# Shaping a nanobody against a TrmB N-terminal domain protein

The surface covered by this nanobody combines helical faces of the target with its N-terminal tail and a short loop, offering a mix of hydrophobic and charged side chains. The target is a transcription regulator TrmB N-terminal domain-containing protein from Natrialbaceae, and the sequence may be just one domain of it.

Target: MASQSPQGIDVSIPAGLDSAQAKLVYLYVAASGTATPERLCDDLSVKKGTVLSITSTLRDRGHLERTDSGFRLA

Starting nanobody: QVQLVESGGGLVQAEGSLRLSCLVSGDASIVVFMGWYRQAPGKQREFVARIFTGGTTHYADSVRGRFTISKDNSKKTLYLQMGSLQPEDTAVYYCRLISRRFYWGQGTQVTVSS

Co-folded model of the target and the binder:
Amino acid sequence: MASQSPQGIDVSIPAGLDSAQAKLVYLYVAASGTATPERLCDDLSVKKGTVLSITSTLRDRGHLERTDSGFRLA
Amino acid sequence: QVQLVESGGGLVQAEGSLRLSCLVSGDASIVVFMGWYRQAPGKQREFVARIFTGGTTHYADSVRGRFTISKDNSKKTLYLQMGSLQPEDTAVYYCRLISRRFYWGQGTQVTVSS
């Protein structure tokens, strides 16, 4: 998995992600490999509208991409 | 910096119970989840349980129904309540924290005798 941090390697959050919730979404996908909007809402306690806005922004910036199983790091 | 310190391991007879603790020291902002992993002799480290910031929990099939993960945010402590222990649960148990950095604890040995 992309989130398979061997032995505690720090994950690089892209520059320009200013909100804590955007960072949280990015880190979730990095750690889990894939995420659906529903899992992001539930696991992170973030409202659906906020998840959709954040994932749209992250896709527009080239940080996420849509797949059949949800989002993954681009 | 963040440090993870596990405790509560030891020797226990089959069908017994243990409670592992993991104290989080330092500032771990933007936590995605915390969890427990284990490594038995000669095997790869494997997932046991995790708890997300939102409170949902996930368990490996081999421990579902016997182990319970929980956290106490005021004490900055993650717990693993292990019941109905079997020799196959013998392993070093590691705490993990997924935040801006991914952290591992040093591990605590759990030995289940038959």

All structures and outcomes here come from computation, and none from experiment. Residues are numbered sequentially along each chain, without an antibody numbering scheme. Every swap is in the nanobody, mostly or wholly within its binding loops, CDR1 to CDR3, and each round is compared with the baseline, the best design so far.

## Round 1: What does Thr53→Ser + His58→Asp + Ile98→Leu do?

Thr53 and His58 lie in CDR2, and Ile98 in CDR3. The starting design has no reliable placement on the target, so their contacts are unknown.

Result: The modelled interface improves greatly, and this becomes the baseline. Asp58 forms a salt bridge with target Arg39, Leu98 rests against target Ala31, and Ser53 grazes target Asp43 and Leu44. The charge pair plausibly anchors the nanobody, though the three swaps share the credit.

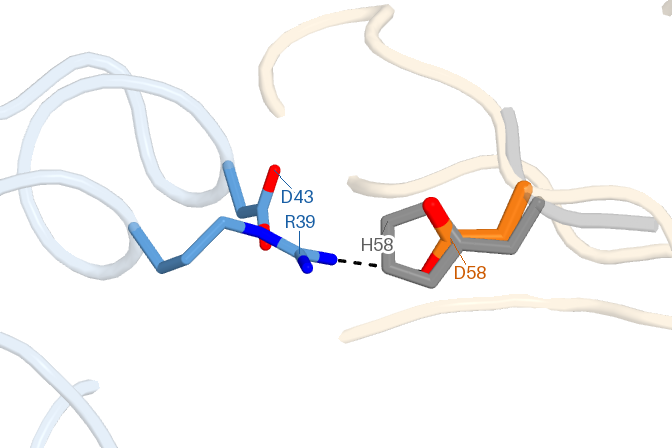
His58→Asp near target Arg39 and Asp43, with the old side chain gray, the new one orange and target residues blue. In every panel, a dashed line is a polar contact in that particular model; the text follows the consensus of the predictions, so the two can differ.

## Round 2: How does Ser29→Phe + Arg100→Gly fare?

Ser29 in CDR1 makes no consistent contact. Arg100 in CDR3 leans on target Ile13, close to the similarly positive target Lys23.

Result: The pair is predicted to weaken binding, so the baseline stays. Phe29 finds no steady partner, and Gly100 only brushes target Val11, Ile13 and Leu27. Losing side-chain contact at 100 may contribute.

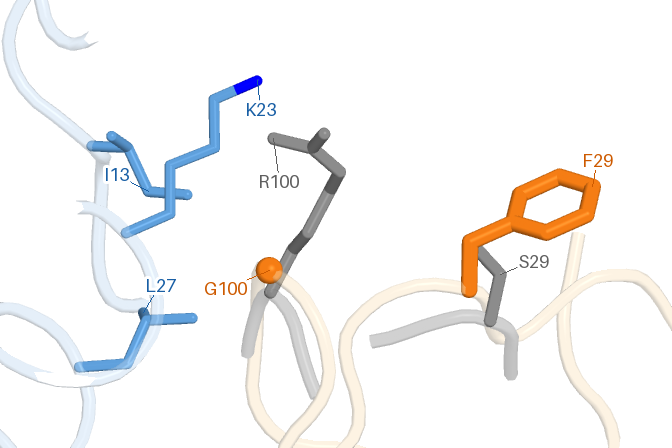
Arg100→Gly and Ser29→Phe, shown with target Ile13, Lys23 and Leu27.

## Round 3: What follows from Phe52→Asn + Ser53→Asn?

In CDR2, Phe52 lies against target Tyr28 and Asp43, while Ser53 skims target Asp43 and Leu44.

Result: The change is computed to be strongly unfavorable and is dropped. The nanobody can no longer be placed reliably. A small polar amide probably cannot replace the broad ring beside target Tyr28, although Asn53 may also be responsible.

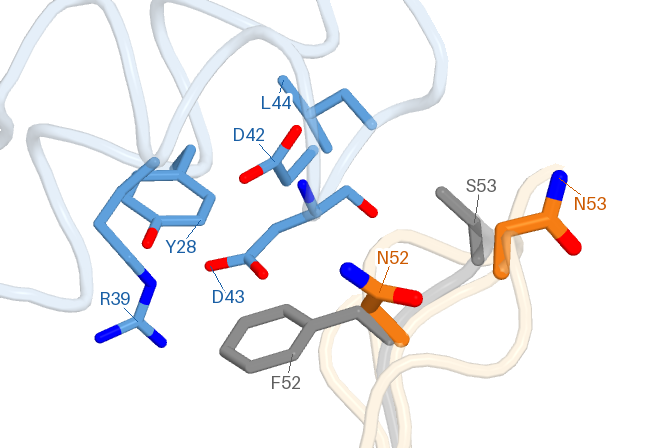
Phe52→Asn and Ser53→Asn overlaid on the baseline pose, near target Tyr28, Asp43 and Leu44.

## Round 4: What is the effect of Val32→Ile + Phe102→Ile?

Val32 in CDR1 sits against target Leu27 and Tyr28. Phe102 in CDR3 contacts target Ile9, Val11 and Ala31.

Result: The modelled interface deteriorates sharply, leaving no dependable pose, and the baseline holds. Both positions remain hydrophobic, which suggests a problem of shape at one or both.

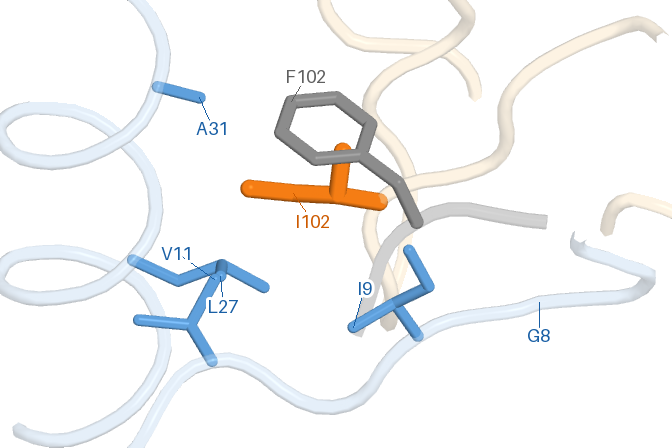
Phe102→Ile beside target Ile9, Val11 and Ala31.

## Round 5: What does Ile30→Leu do?

Ile30 in CDR1 touches Leu24 on a target helix.

Result: This swap is predicted to strengthen binding and is carried forward. Leu30 reaches target Ala20 and Lys23 as well as Leu24. Leucine is the same size as isoleucine but branches farther from the backbone, which apparently fits this helix face better.

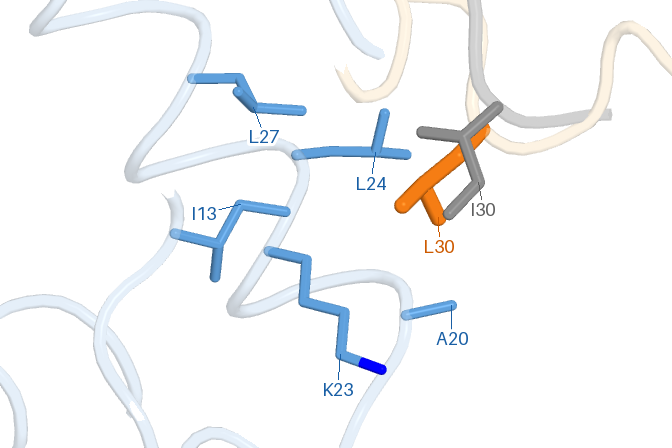
Ile30→Leu beside target Ala20, Lys23 and Leu24.

## Round 6: How does Ser53→Ala + Gly54→Asn fare?

Ser53 lightly touches target Asp43 and Leu44. Its CDR2 neighbor Gly54 makes a backbone-to-backbone hydrogen bond with target Asp43.

Result: The pair is predicted to weaken binding greatly and is discarded. No trustworthy pose emerges. Glycine permits close approaches and unusual backbone angles, so replacing it may disrupt that hydrogen bond.

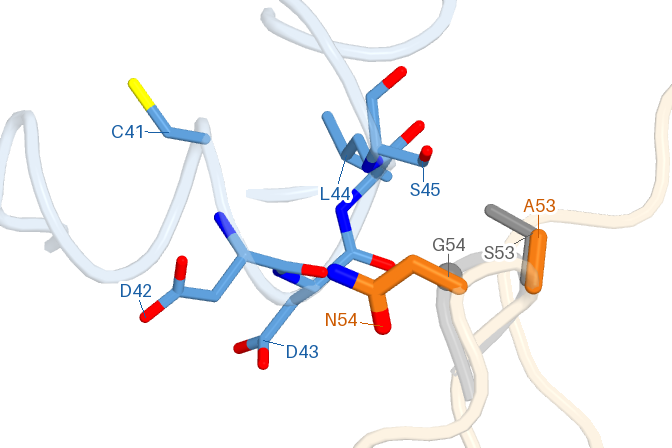
Gly54→Asn and Ser53→Ala overlaid on the baseline pose, near target Asp42, Asp43 and Leu44.

## Round 7: What comes of Arg100→Gln?

Arg100 holds its positive charge near target Lys23.

Result: Predicted binding is essentially unchanged, and Arg100 stays. Gln100 contacts target Ile13, and its backbone hydrogen-bonds to that of target Val11. Removing the charge brings no net gain, so any repulsion from the lysine seems modest.

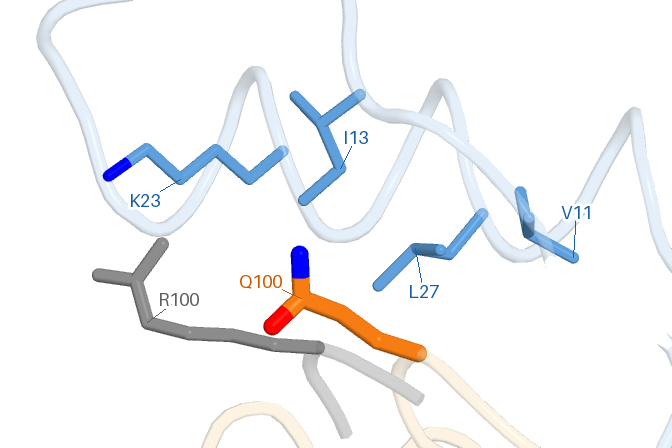
Arg100→Gln with target Val11, Ile13 and Lys23.

## Round 8: What does Val32→Ala + Ser53→Asn + Leu98→Phe do?

Val32 meets target Leu27 and Tyr28. Ser53 grazes target Asp43 and Leu44, and Leu98 grazes target Leu27 and Ala31.

Result: Computed to be highly unfavorable, the set is rejected. The binding position becomes uncertain. Alanine could leave a gap and phenylalanine could crowd the helix, but neither effect can be separated from Asn53.

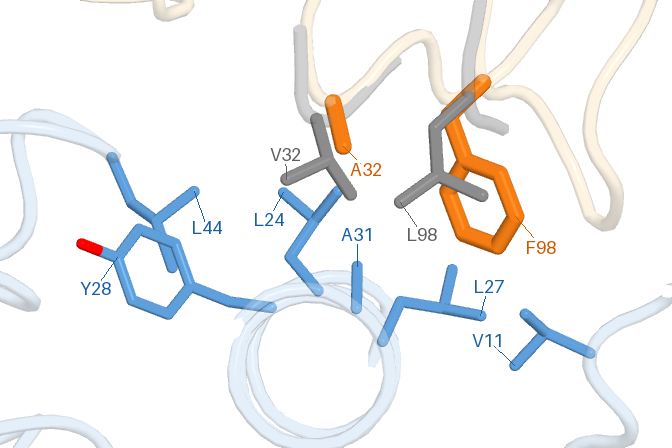
Val32→Ala and Leu98→Phe overlaid on the baseline pose, near target Leu27, Tyr28 and Ala31.

## Round 9: What happens with Leu30→Met + Thr56→Asn?

Leu30 covers target Ala20, Lys23 and Leu24. Thr56 in CDR2 rests on target Asp42 and hydrogen-bonds to target Asp43.

Result: The modelled interface deteriorates severely, with no reliable pose, so both original residues stay. Methionine is more flexible than leucine, and asparagine positions its polar groups differently from threonine. Either might spoil a close fit.

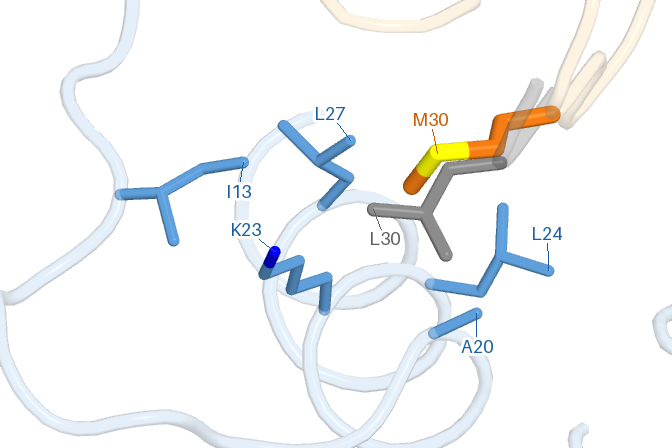
Leu30→Met near target Ala20, Lys23 and Leu24.

## Round 10: How does Gly54→Pro + Asp58→Pro + Arg100→Asn fare?

Gly54 bonds to the backbone of target Asp43, Asp58 pairs with target Arg39, and Arg100 lies near target Lys23.

Result: These swaps are predicted to weaken binding drastically and are dropped. The nanobody has no well-defined placement. Proline lacks a backbone NH and cannot form a salt bridge, so two prolines probably undermine CDR2's polar contacts.

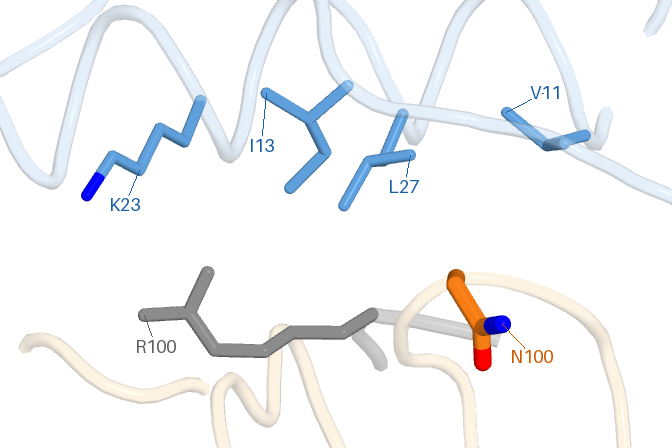
Arg100→Asn near target Val11, Ile13 and Lys23.

## Round 11: What is the effect of Ser53→Ile + Phe102→Asp?

Ser53 makes only glancing contact with target Asp43 and Leu44. Phe102 lies against Ile9 in the target's tail.

Result: The pair is computed to be favorable and joins the baseline. Ile53 settles against target Leu44, and Asp102 contacts target Gly8. The added hydrophobic contact is a plausible source of the gain, though neither swap is tested alone. An aromatic ring at 102 appears dispensable.

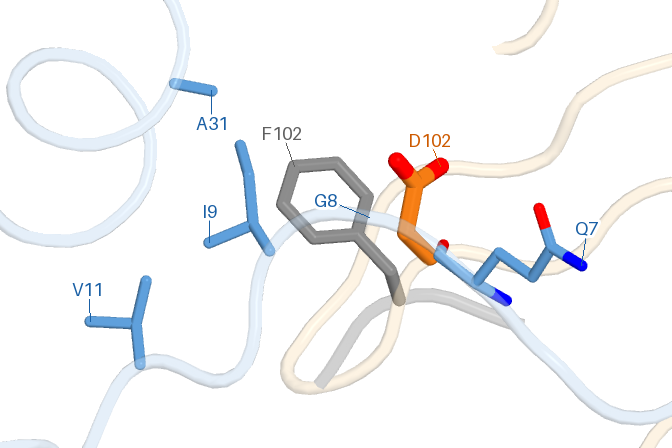
Phe102→Asp beside target Gln7, Gly8 and Ile9.

## Round 12: What does Arg100→Phe do?

In this baseline, Arg100 rests against target Ile13.

Result: The swap is predicted to weaken binding, and arginine stays. Phe100 touches target Ile13, Lys23 and Leu27 and makes a backbone hydrogen bond with target Val11. The nanobody's Arg101 and Tyr103 gain contact with target Gly8, while its Trp104 loses target Gln7. The extra contacts do not explain the loss, though the ring may shift CDR3 unhelpfully against the tail.

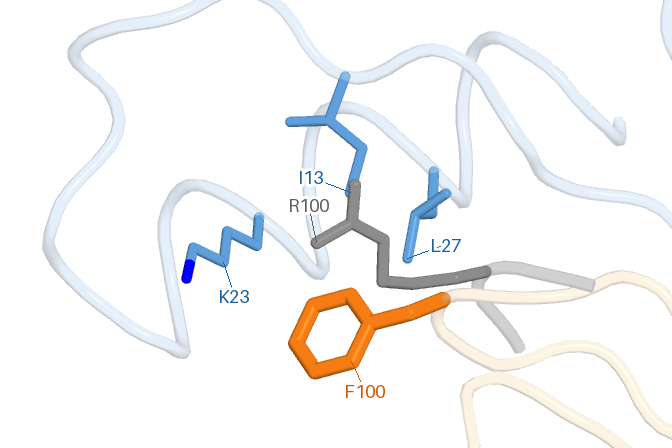
Arg100→Phe with target Ile13, Lys23 and Leu27.

## Round 13: What follows from Val32→Ile + Arg100→Leu?

Val32 contacts target Leu27 and Tyr28, and Arg100 contacts target Ile13.

Result: The modelled interface deteriorates greatly, and the baseline stands. Ile32 adds target Leu24, while Leu100 meets target Lys23 and bonds to the backbone of target Val11. Elsewhere, the nanobody's Leu30, Leu98 and Trp104 lose target Lys23, Ala31 and Gln7, respectively. The local gains may displace the neighbors.

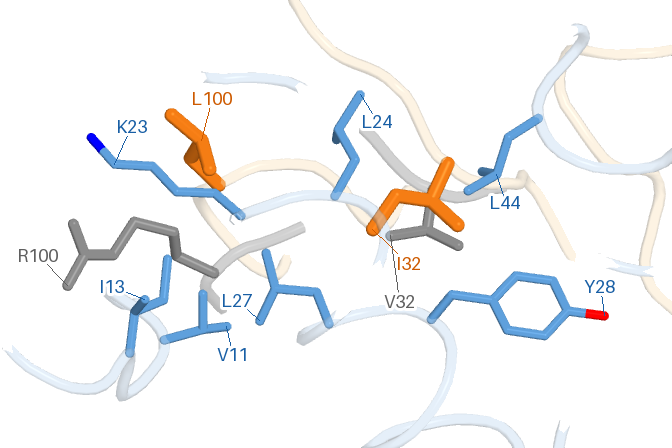
Val32→Ile and Arg100→Leu with target Val11, Lys23, Leu24, Leu27 and Tyr28.

## Round 14: How does Phe52→Val + Ser99→Val + Asp102→Glu fare?

Phe52 lies against target Tyr28 and Asp43. In CDR3, Ser99 brushes target Leu27 and Asp102 touches target Gly8.

Result: The trio is computed to be very unfavorable and is discarded. No credible pose remains. Losing the ring at 52 is again a suspect, since valine covers much less surface.

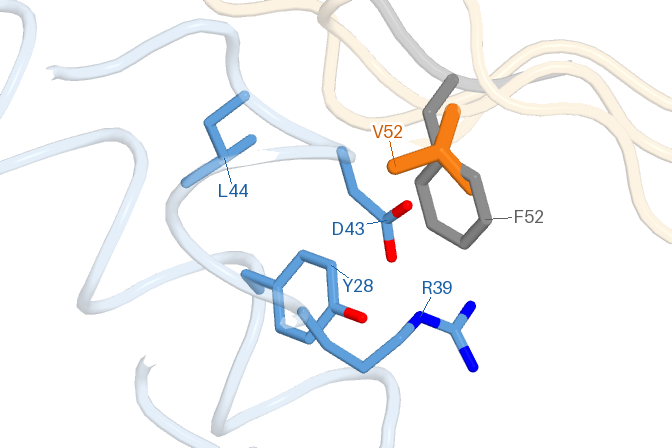
Phe52→Val overlaid on the baseline pose, near target Tyr28 and Asp43.

## Round 15: What comes of Thr56→Tyr + Asp58→Glu + Ser99→Lys?

Thr56 engages target Asp42 and Asp43, Asp58 pairs with target Arg39, and Ser99 skims target Leu27.

Result: Predicted binding weakens greatly, so the baseline is kept. The pose is unresolved even though Glu58 preserves the negative charge. All three side chains grow, so crowding is a possible cause.

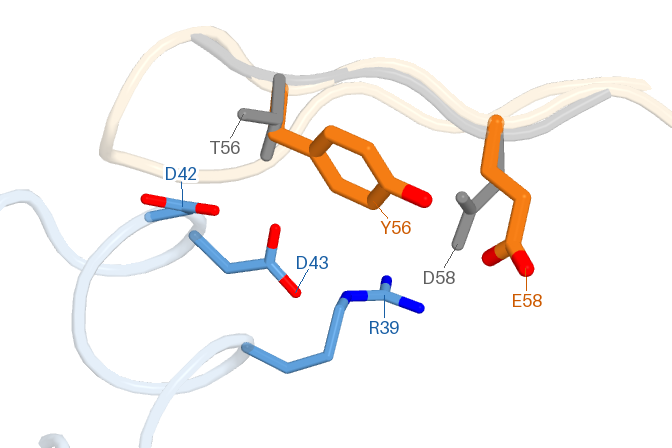
Thr56→Tyr and Asp58→Glu overlaid on the baseline pose, near target Arg39, Asp42 and Asp43.

## Round 16: What does Leu30→Tyr + Gly54→Thr do?

Leu30 contacts target Ala20, Lys23, Leu24 and Leu27. Gly54 makes its backbone hydrogen bond with target Asp43.

Result: The modelled interface deteriorates sharply, and the pair is dropped. The nanobody adopts a different pose, with Tyr30 against target Asp10, Val11, Ala30 and Ala31, and Thr54 grazing target Leu24. One or both larger residues probably do not fit the earlier arrangement.

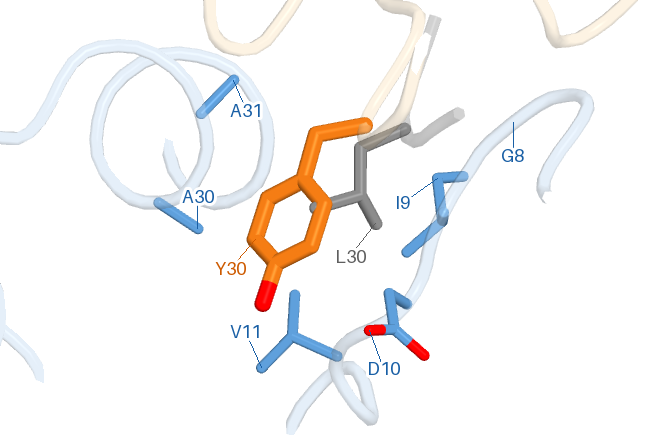
Leu30→Tyr with the old binder overlaid on the new pose, near target Asp10, Val11, Ala30 and Ala31.

## Round 17: What happens with Val32→Met + Arg100→Lys?

Val32 sits against target Leu27 and Tyr28, and Arg100 against target Ile13.

Result: The pair is computed to be strongly unfavorable and is not kept. Met32 extends its contacts to target Leu24 and Leu44, while Lys100 only brushes target Val11, Ile13 and Leu27. Methionine may overfill its site, or the looser contact at 100 may be costly.

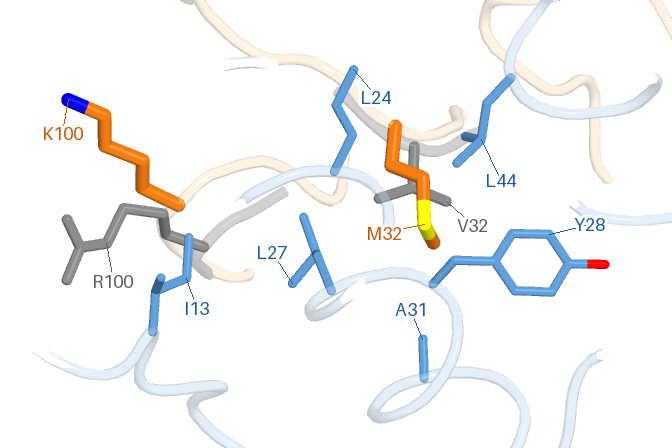
Val32→Met and Arg100→Lys with target Ile13, Leu24, Leu27, Tyr28 and Leu44.

## Round 18: How does Val32→Tyr + Phe52→Met + Asp58→Ala fare?

Val32 touches target Leu27 and Tyr28, Phe52 touches target Tyr28 and Asp43, and Asp58 pairs with target Arg39.

Result: The set is predicted to weaken binding severely, and the baseline remains. No reliable placement is found. Added bulk at 32, the missing ring and the missing charge could each contribute.

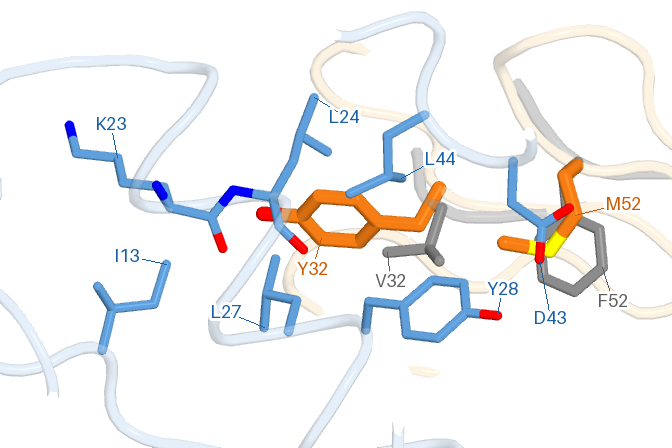
Val32→Tyr and Phe52→Met overlaid on the baseline pose, near target Leu27, Tyr28 and Asp43.

## Round 19: What is the effect of Arg50→Gln + Arg100→Glu?

Arg50 in CDR2 lies close to target Arg39, a like charge. Arg100 contacts target Ile13.

Result: The modelled interface improves, and both swaps are kept. Gln50 meets target Gln4, and Glu100 retains target Ile13. The nanobody's Phe33 also gains target Gln4. In its framework, Tyr37 contacts target Pro6 and Arg45 hydrogen-bonds to that proline's backbone, while Trp104 loses target Gln7. Less positive charge near target Arg39 and Lys23, together with a closer hold on the tail, may explain the gain, but neither swap is isolated.

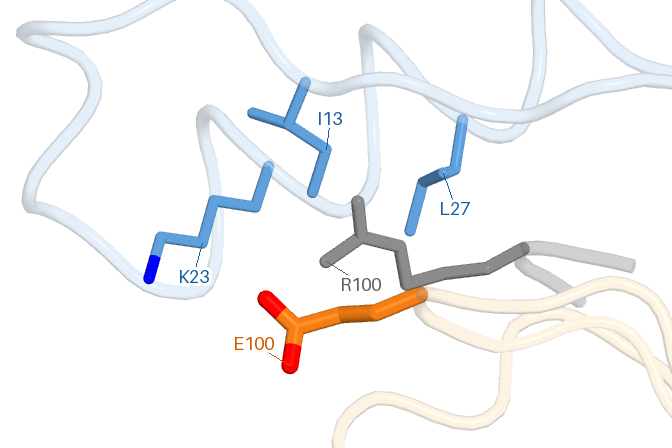
Arg100→Glu near target Ile13, Lys23 and Leu27.

## The best design

The round 19 design is the best overall, with a confidently modelled interface and far stronger predicted binding than the start. It carries Ile30→Leu + Arg50→Gln + Thr53→Ile + His58→Asp + Ile98→Leu + Arg100→Glu + Phe102→Asp.

Final nanobody: QVQLVESGGGLVQAEGSLRLSCLVSGDASLVVFMGWYRQAPGKQREFVAQIFIGGTTDYADSVRGRFTISKDNSKKTLYLQMGSLQPEDTAVYYCRLLSERDYWGQGTQVTVSS

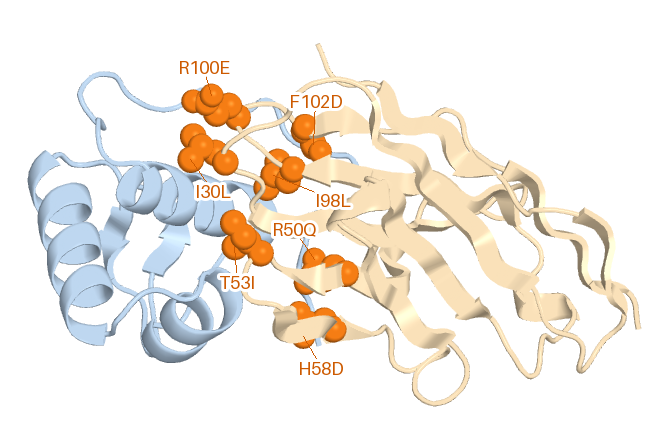
The whole final complex, with the target pale blue, the nanobody pale orange and side chains that differ from the start as orange spheres.

## What does this target want from a binder?

Against the target's helix from Ala20 to Ala31, the predictions favor compact hydrophobic side chains: Leu30, Val32 and Leu98, with the ring of Phe52 beside target Tyr28.

Along target Arg39 to Leu44, they favor a precisely fitted CDR2. Ile53 gives hydrophobic contact with target Leu44, Gly54 and the small hydroxyl-bearing Thr56 hydrogen-bond to target Asp43, and acidic Asp58 pairs with target Arg39. Neutral Gln50 avoids placing a positive charge nearby.

Along the target's tail, the favored design combines surface contacts from Phe33, Tyr37, Gln50, Glu100 and Trp104 with hydrogen bonds from Arg96, Arg45 and Asp102 to the backbone of target Ser5, Pro6 and Ile9, respectively.

The predictions argue against phenylalanine at 100 and against choosing swaps simply for added contacts. They also discourage enlarging Leu30 or replacing Val32, Phe52, Gly54, Thr56 or Asp58, although those warnings all come from combined swaps and are less certain for any single position.